# An antibody Fv against a Halococcus phage repressor

An aspartate in a loop, just past a helix bearing a second aspartate, marked this site on the phage repressor protein of Halococcus. Every structure and binding outcome described here came from computation, not experiment.

Target: MDYPILQFLADLDGYWIKPASMCLNLPYGRQAVASHCATLAEHGLVERHTDVAAYRIVEKGRAYLQNELSVEDLRETSDENDKDEDEDGDESG

Starting Fv: VH: QVQLQETGGGLVQPGASMKLSCKASGFTFSRYSMYWVRQRPGQGLEWVAWIGSSSGRTDYNDKVKGRATITRDTSSNTAYLQMSSLTSEDTAVYYCARLTGDEHYWGQGTTVTVSS VL: DIVLTQTPLTLPVSPGQRATISCRASQSLYEDIIGILQWYQQKPGQPPKLLVYWVSRLASGVPARFSGSGSGTDFTLTIHPVEPEDFATYFCQQRRLYRLTFGGGTKLEIK

Numbering is sequential along each chain. Binder residues are labelled heavy or light, and unlabelled residues belong to the target. The loop aspartate, Asp13, initially met both chains, as did the helical Asp11. Each candidate was compared with the template, the best design so far.

## Methionine in place of heavy Ser53, phenylalanine in place of light Asp32

The candidate ranked lower. The backbones of heavy Ser53 (CDR-H2) and light Asp32 (CDR-L1) had hydrogen-bonded to Asp11 and Ser21, respectively. Larger side chains may have crowded these bonds, but no reliable pose emerged.

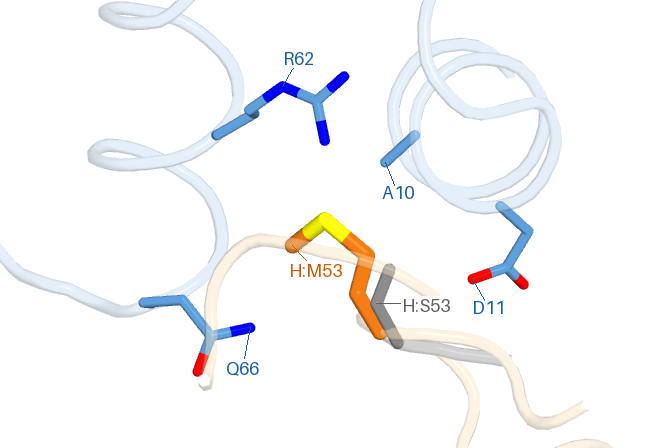
Methionine (orange) in place of heavy Ser53 (gray), with target Ala10, Asp11, Arg62 and Gln66 (blue). These views use one predicted model apiece and draw its polar contacts as dashes; only those that persist from model to model count as bonds in the text.

## Aspartate in place of heavy Tyr32, histidine in place of heavy Leu99

Predicted affinity fell sharply. Heavy Tyr32 (CDR-H1) had hydrogen-bonded to Glu59 and rested against Arg62, while heavy Leu99 (CDR-H3) only grazed the target. The new pose was uncertain, though Glu59 could have repelled an aspartate.

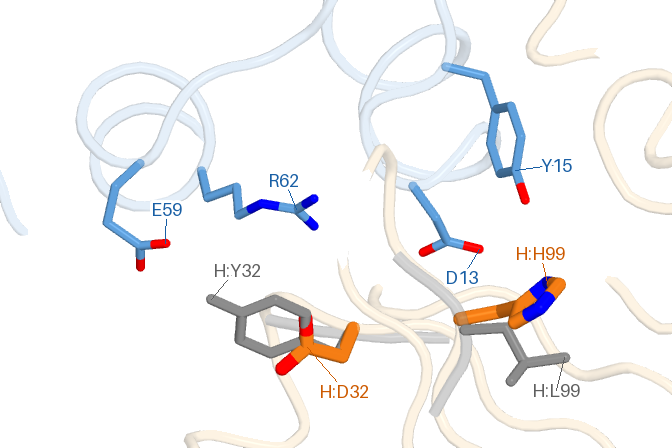
Heavy Asp32 and heavy His99, overlaid on the template pose, with Asp13, Tyr15, Glu59 and Arg62.

## Tyrosine in place of both heavy Ser54 and light Ile33

A large predicted loss followed. Heavy Ser54 (CDR-H2) had contacted Gln7 and Asp11, and light Ile33 (CDR-L1) had leaned on Ile17. Without a dependable model, crowding by the rings remained a conjecture.

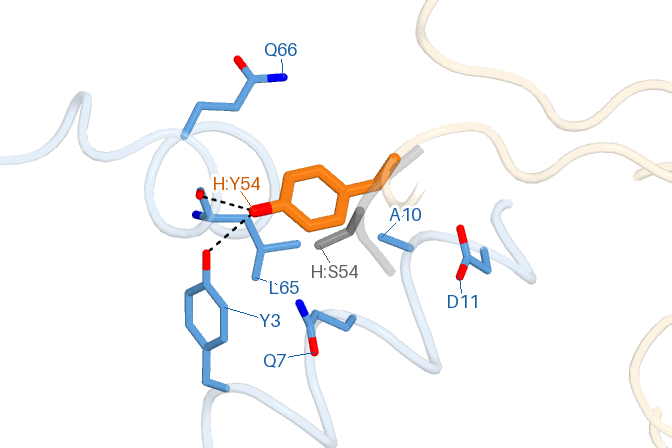
Tyrosine in place of heavy Ser54, with Gln7, Asp11, Leu65 and Gln66.

## Methionine in place of light Ile34, serine in place of light Arg95

This pair ranked far lower and could not be placed confidently. Light Ile34 (CDR-L1) had touched Lys18 and Val52. Light Arg95 (CDR-L3) had formed a salt bridge with Asp13, bonded to the Asp11 backbone and lain against Leu12 and Tyr15. Serine, short and neutral, probably could not replace it.

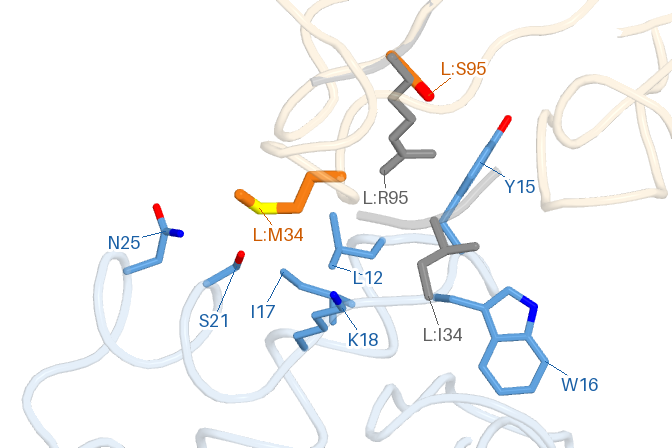
Light Ser95 and light Met34, overlaid on the template pose, with Leu12, Tyr15, Trp16 and Lys18.

## Leucine in place of light Gly35, glutamate in place of light Tyr98

Predicted affinity fell. Light position 35 made no steady contact in either form. Light Tyr98 (CDR-L3) had covered Asp11 and Leu12, whereas glutamate only brushed Leu12, suggesting that an acid served this surface less well than a ring. Light Arg95 also lost its bond to Asp11.

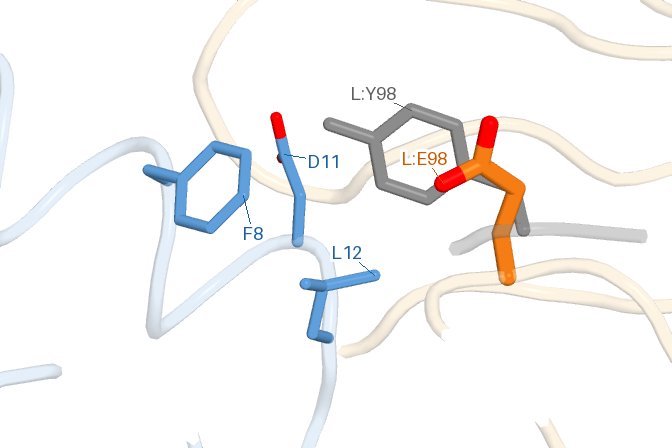
Glutamate in place of light Tyr98, with Phe8, Asp11 and Leu12.

## Asparagine in place of heavy Ser33, methionine in place of light Asp32

The result was a predicted loss, with an uncertain pose. Heavy Ser33 (CDR-H1) had bonded to Asp13 through both backbone and hydroxyl, a geometry the longer asparagine might not reproduce. Methionine may also have disturbed the light chain's contact with Ser21.

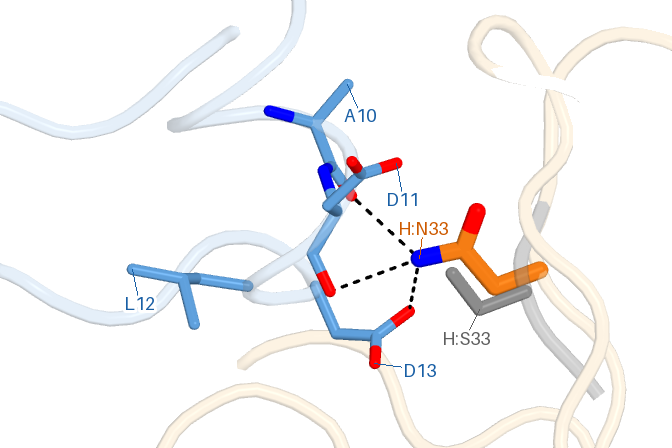
Asparagine in place of heavy Ser33, with Ala10, Asp11, Leu12 and Asp13.

## Tyrosine in place of heavy Arg31, glutamate in place of heavy Asp102

Predicted affinity rose, and both substitutions entered the template. Heavy Arg31 (CDR-H1) had formed salt bridges with Glu59 and Glu68. Tyrosine gave these up but spread across Glu59, Arg62, Ala63, Gln66 and Glu68, hydrogen-bonding to the last. In CDR-H3, glutamate, one methylene longer than aspartate, reached Arg56 to form a new salt bridge. Either change could have supplied the gain.

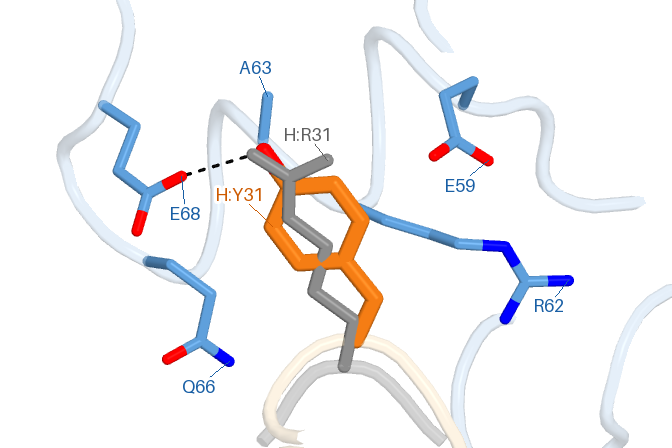
Tyrosine in place of heavy Arg31, with Glu59, Arg62, Ala63, Gln66 and Glu68.

## Glycine in place of heavy Ser33, isoleucine in place of heavy Ser54

The candidate ranked far lower and yielded no trustworthy pose. Glycine removed a hydroxyl that had bonded to Asp13, and branched isoleucine may have fitted poorly where serine had met Leu65.

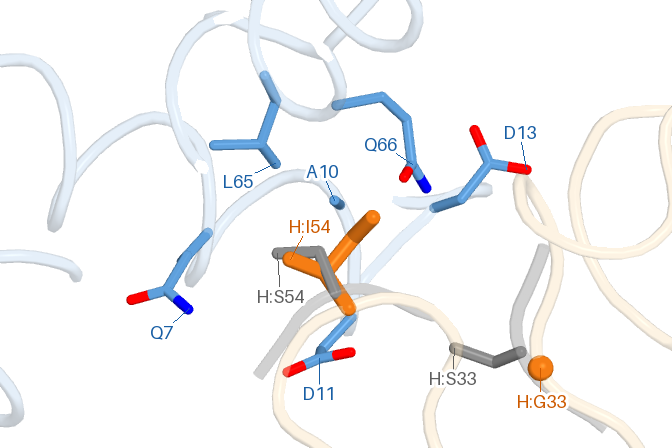
Heavy Ile54 and heavy Gly33, with Gln7, Asp11, Asp13 and Leu65.

## Proline in place of light Ile36, methionine in place of light Trp54

These substitutions brought a predicted gain and were carried forward. Proline (CDR-L1) surrendered the isoleucine's contact with Tyr15, while methionine (CDR-L2) lay against Trp16 as tryptophan had. Light-chain contacts with Ser21 and Ile17 also disappeared, so the contacts did not explain the improvement.

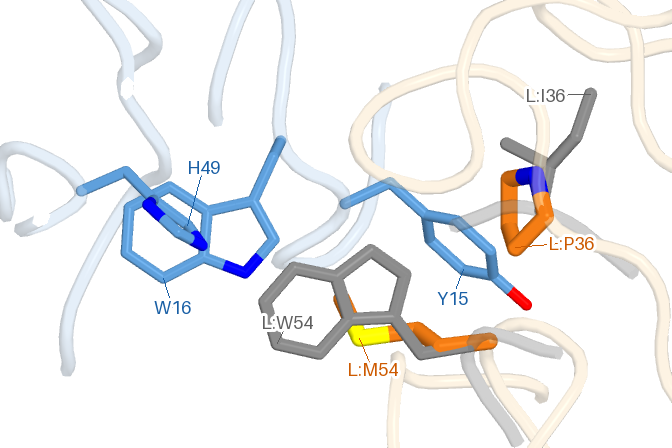
Light Met54 and light Pro36, with Tyr15, Trp16 and His49.

## Aspartate in place of heavy Tyr31, valine in place of light Arg95

Predicted affinity fell steeply, and the pose was unresolved. Aspartate presumably brought negative charge toward Glu59 and Glu68, where the ring had lain, and valine could not pair with Asp13.

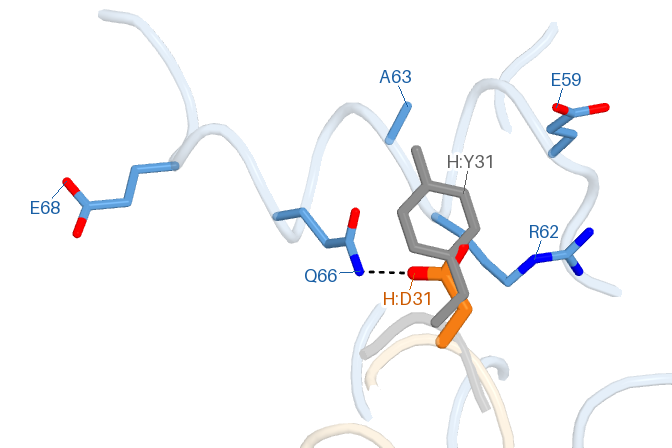
Aspartate in place of heavy Tyr31, with Glu59, Arg62 and Glu68.

## Serine in place of heavy Tyr31, tyrosine in place of light Arg95

The predicted loss was large, with no convincing pose. Serine lacked the ring's broad surface, and tyrosine offered Asp13 bulk without charge. Three replacements of light Arg95 had now accompanied large losses, although none was tested alone.

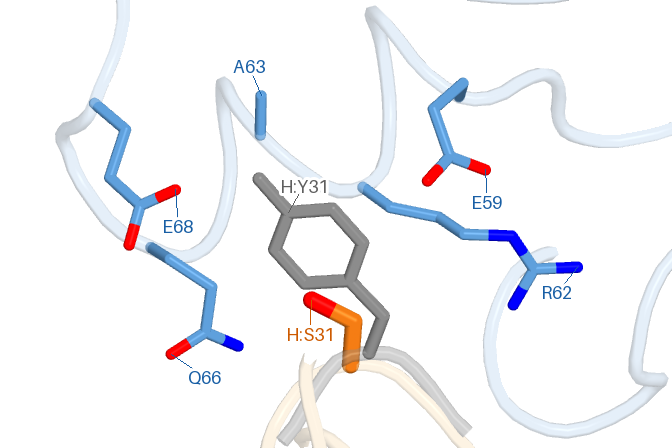
Heavy Ser31, overlaid on the template pose, with Glu59, Arg62 and Glu68.

## Aspartate in place of heavy Ser55, asparagine in place of light Arg57

This candidate ranked far lower. Heavy Ser55 (CDR-H2) had hydrogen-bonded to Asp11, and aspartate instead set a like charge beside it, a probable source of repulsion. The light substitution (CDR-L2) removed a glancing contact with His49.

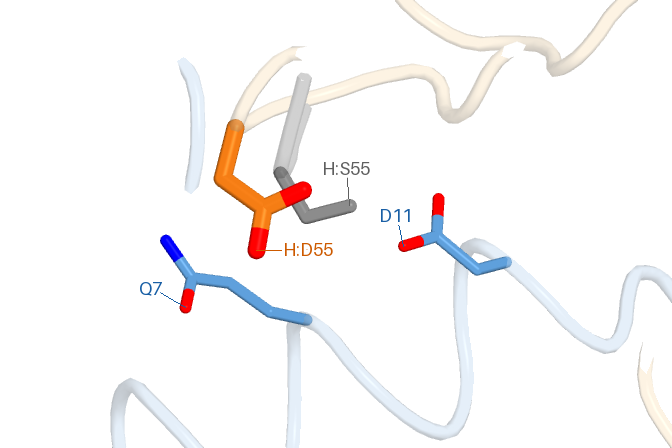
Aspartate in place of heavy Ser55, with Gln7 and Asp11.

## Arginine in place of heavy Tyr32, proline in place of heavy Arg57

Predicted affinity fell greatly. The new arginine formed salt bridges with Asp13 and Glu59 but approached the positive Arg62, while proline (CDR-H2) scarcely met Asp11. Heavy Ser33, heavy Ser55 and heavy Gly101 each lost a hydrogen bond to an aspartate, which the bridges apparently did not offset.

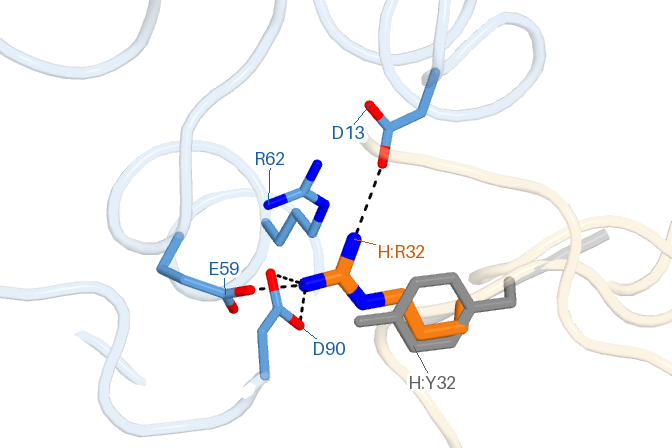
Arginine in place of heavy Tyr32, with Asp13, Glu59 and Arg62.

## Asparagine in place of both heavy Ser55 and light Ile34

The pair ranked lower. Light Asn34 added contact with Tyr15 and a bond to the Trp16 backbone. However, heavy position 55 lost its bond to Asp11, light Arg95 its salt bridge, and light Leu97 its contacts with Phe8 and Asn25. These losses seemingly weighed more.

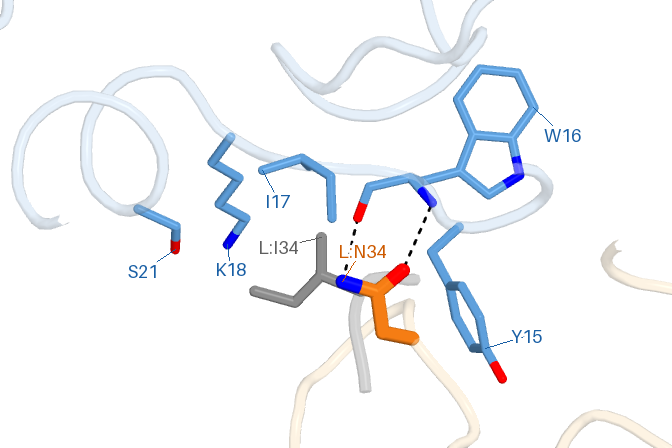
Asparagine in place of light Ile34, with Tyr15, Trp16 and Ile17.

## Isoleucine in place of heavy Tyr31, asparagine in place of heavy Ser55

A predicted loss resulted. Isoleucine touched Arg62, Leu65 and Gln66 but lost the tyrosine's hydrogen bonds and its reach to both glutamates. Asparagine again failed to bond to Asp11, so either substitution could have been responsible.

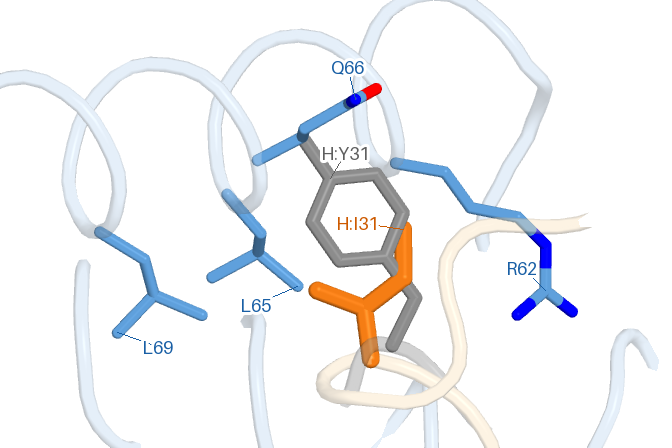
Heavy Ile31, with the old binder overlaid on the new pose, and Arg62, Leu65, Gln66 and Leu69.

## Alanine in place of heavy Gly101, asparagine in place of light Arg57

The candidate ranked higher and became the template. Alanine (CDR-H3) kept the backbone-to-backbone bond with Asp13 and added packing against Gly14 and Tyr15. Light Asn57 again made no steady contact. The added methyl group was thus a plausible cause, though not an isolated one.

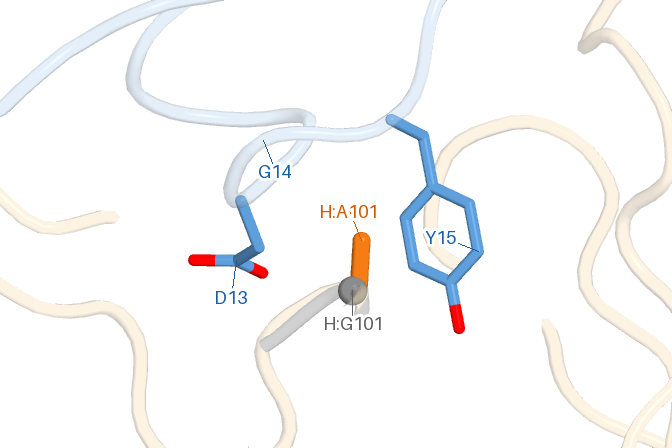
Alanine in place of heavy Gly101, with Asp13, Gly14 and Tyr15.

## Arginine in place of heavy Tyr32, leucine in place of heavy Ser54

Predicted affinity fell. Leucine met Leu65 and bonded through its backbone to Asp11, both only skimmed by serine. Arginine, however, held no steady contact, and neighbouring heavy Tyr31 lost its packing against Glu59 and Arg62. Disruption of CDR-H1 may have outweighed the additions.

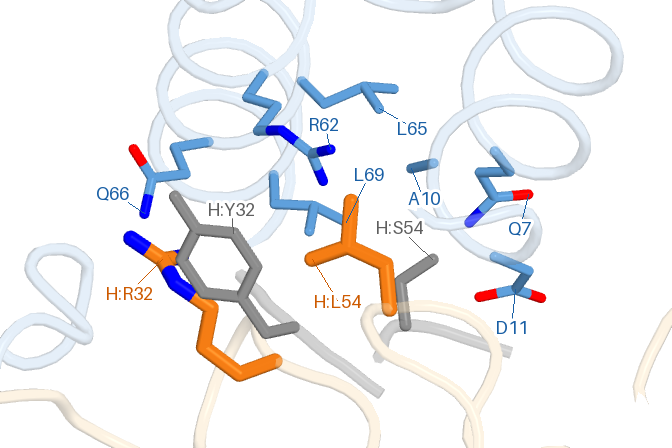
Heavy Leu54 and heavy Arg32, with Asp11, Arg62, Leu65 and Gln66.

## Leucine in place of heavy Tyr31, aspartate in place of heavy Ser55

This combination ranked lower. Leucine touched Gln66 and made a backbone bond to Arg62, but covered less of the helix and lost the bond to Glu68. Aspartate again confronted Asp11. New hydrogen bonds elsewhere apparently did not compensate.

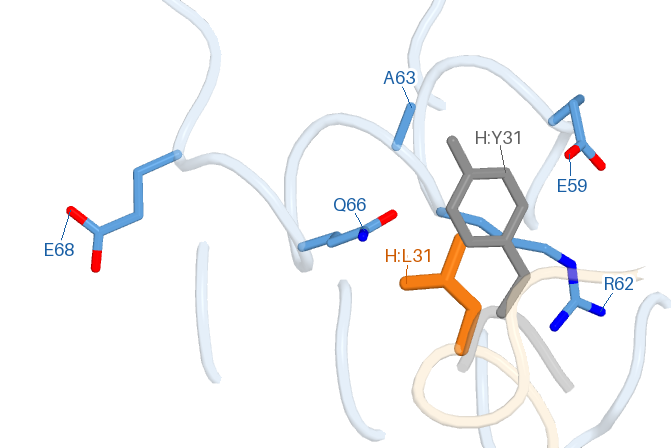
Leucine in place of heavy Tyr31, with Glu59, Arg62, Gln66 and Glu68.

## The final design and the target's preferences

The best design carried heavy Tyr31, Ala101 and Glu102 with light Pro36, Met54 and Asn57. It ranked far higher than the starting Fv, and its interface was predicted with confidence.

Final Fv: VH: QVQLQETGGGLVQPGASMKLSCKASGFTFSYYSMYWVRQRPGQGLEWVAWIGSSSGRTDYNDKVKGRATITRDTSSNTAYLQMSSLTSEDTAVYYCARLTAEEHYWGQGTTVTVSS VL: DIVLTQTPLTLPVSPGQRATISCRASQSLYEDIIGPLQWYQQKPGQPPKLLVYMVSNLASGVPARFSGSGSGTDFTLTIHPVEPEDFATYFCQQRRLYRLTFGGGTKLEIK

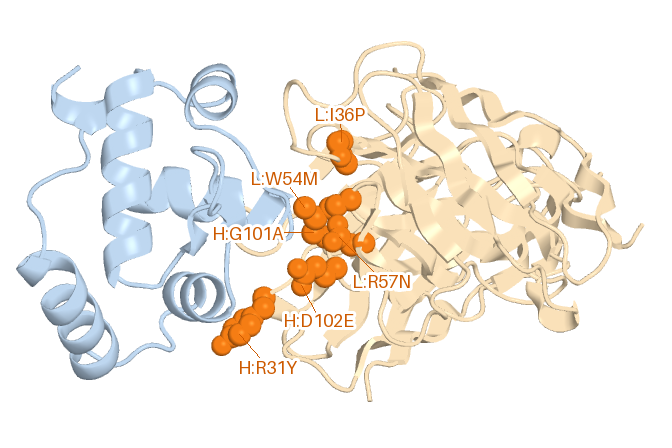
The final complex, with target pale blue, binder pale orange and substituted side chains as orange spheres.

Because substitutions came in pairs, preferences at single positions remained inferences. Around Asp11 and Asp13, the predictions favored arginine at light 95, small hydroxyl side chains at heavy 33 and 55, and a ring at light 98. Along the surface from Glu59 to Glu68, they favored tyrosines at heavy 31 and 32, which combined packing with hydrogen bonding. In CDR-H3, they favored alanine at heavy 101 against Gly14 and Tyr15, and an acid at heavy 102 long enough to reach Arg56. They argued against acids near Asp11 or Glu59, bulky side chains at heavy 53 and 54, and new contacts obtained at the expense of existing bonds to the two aspartates.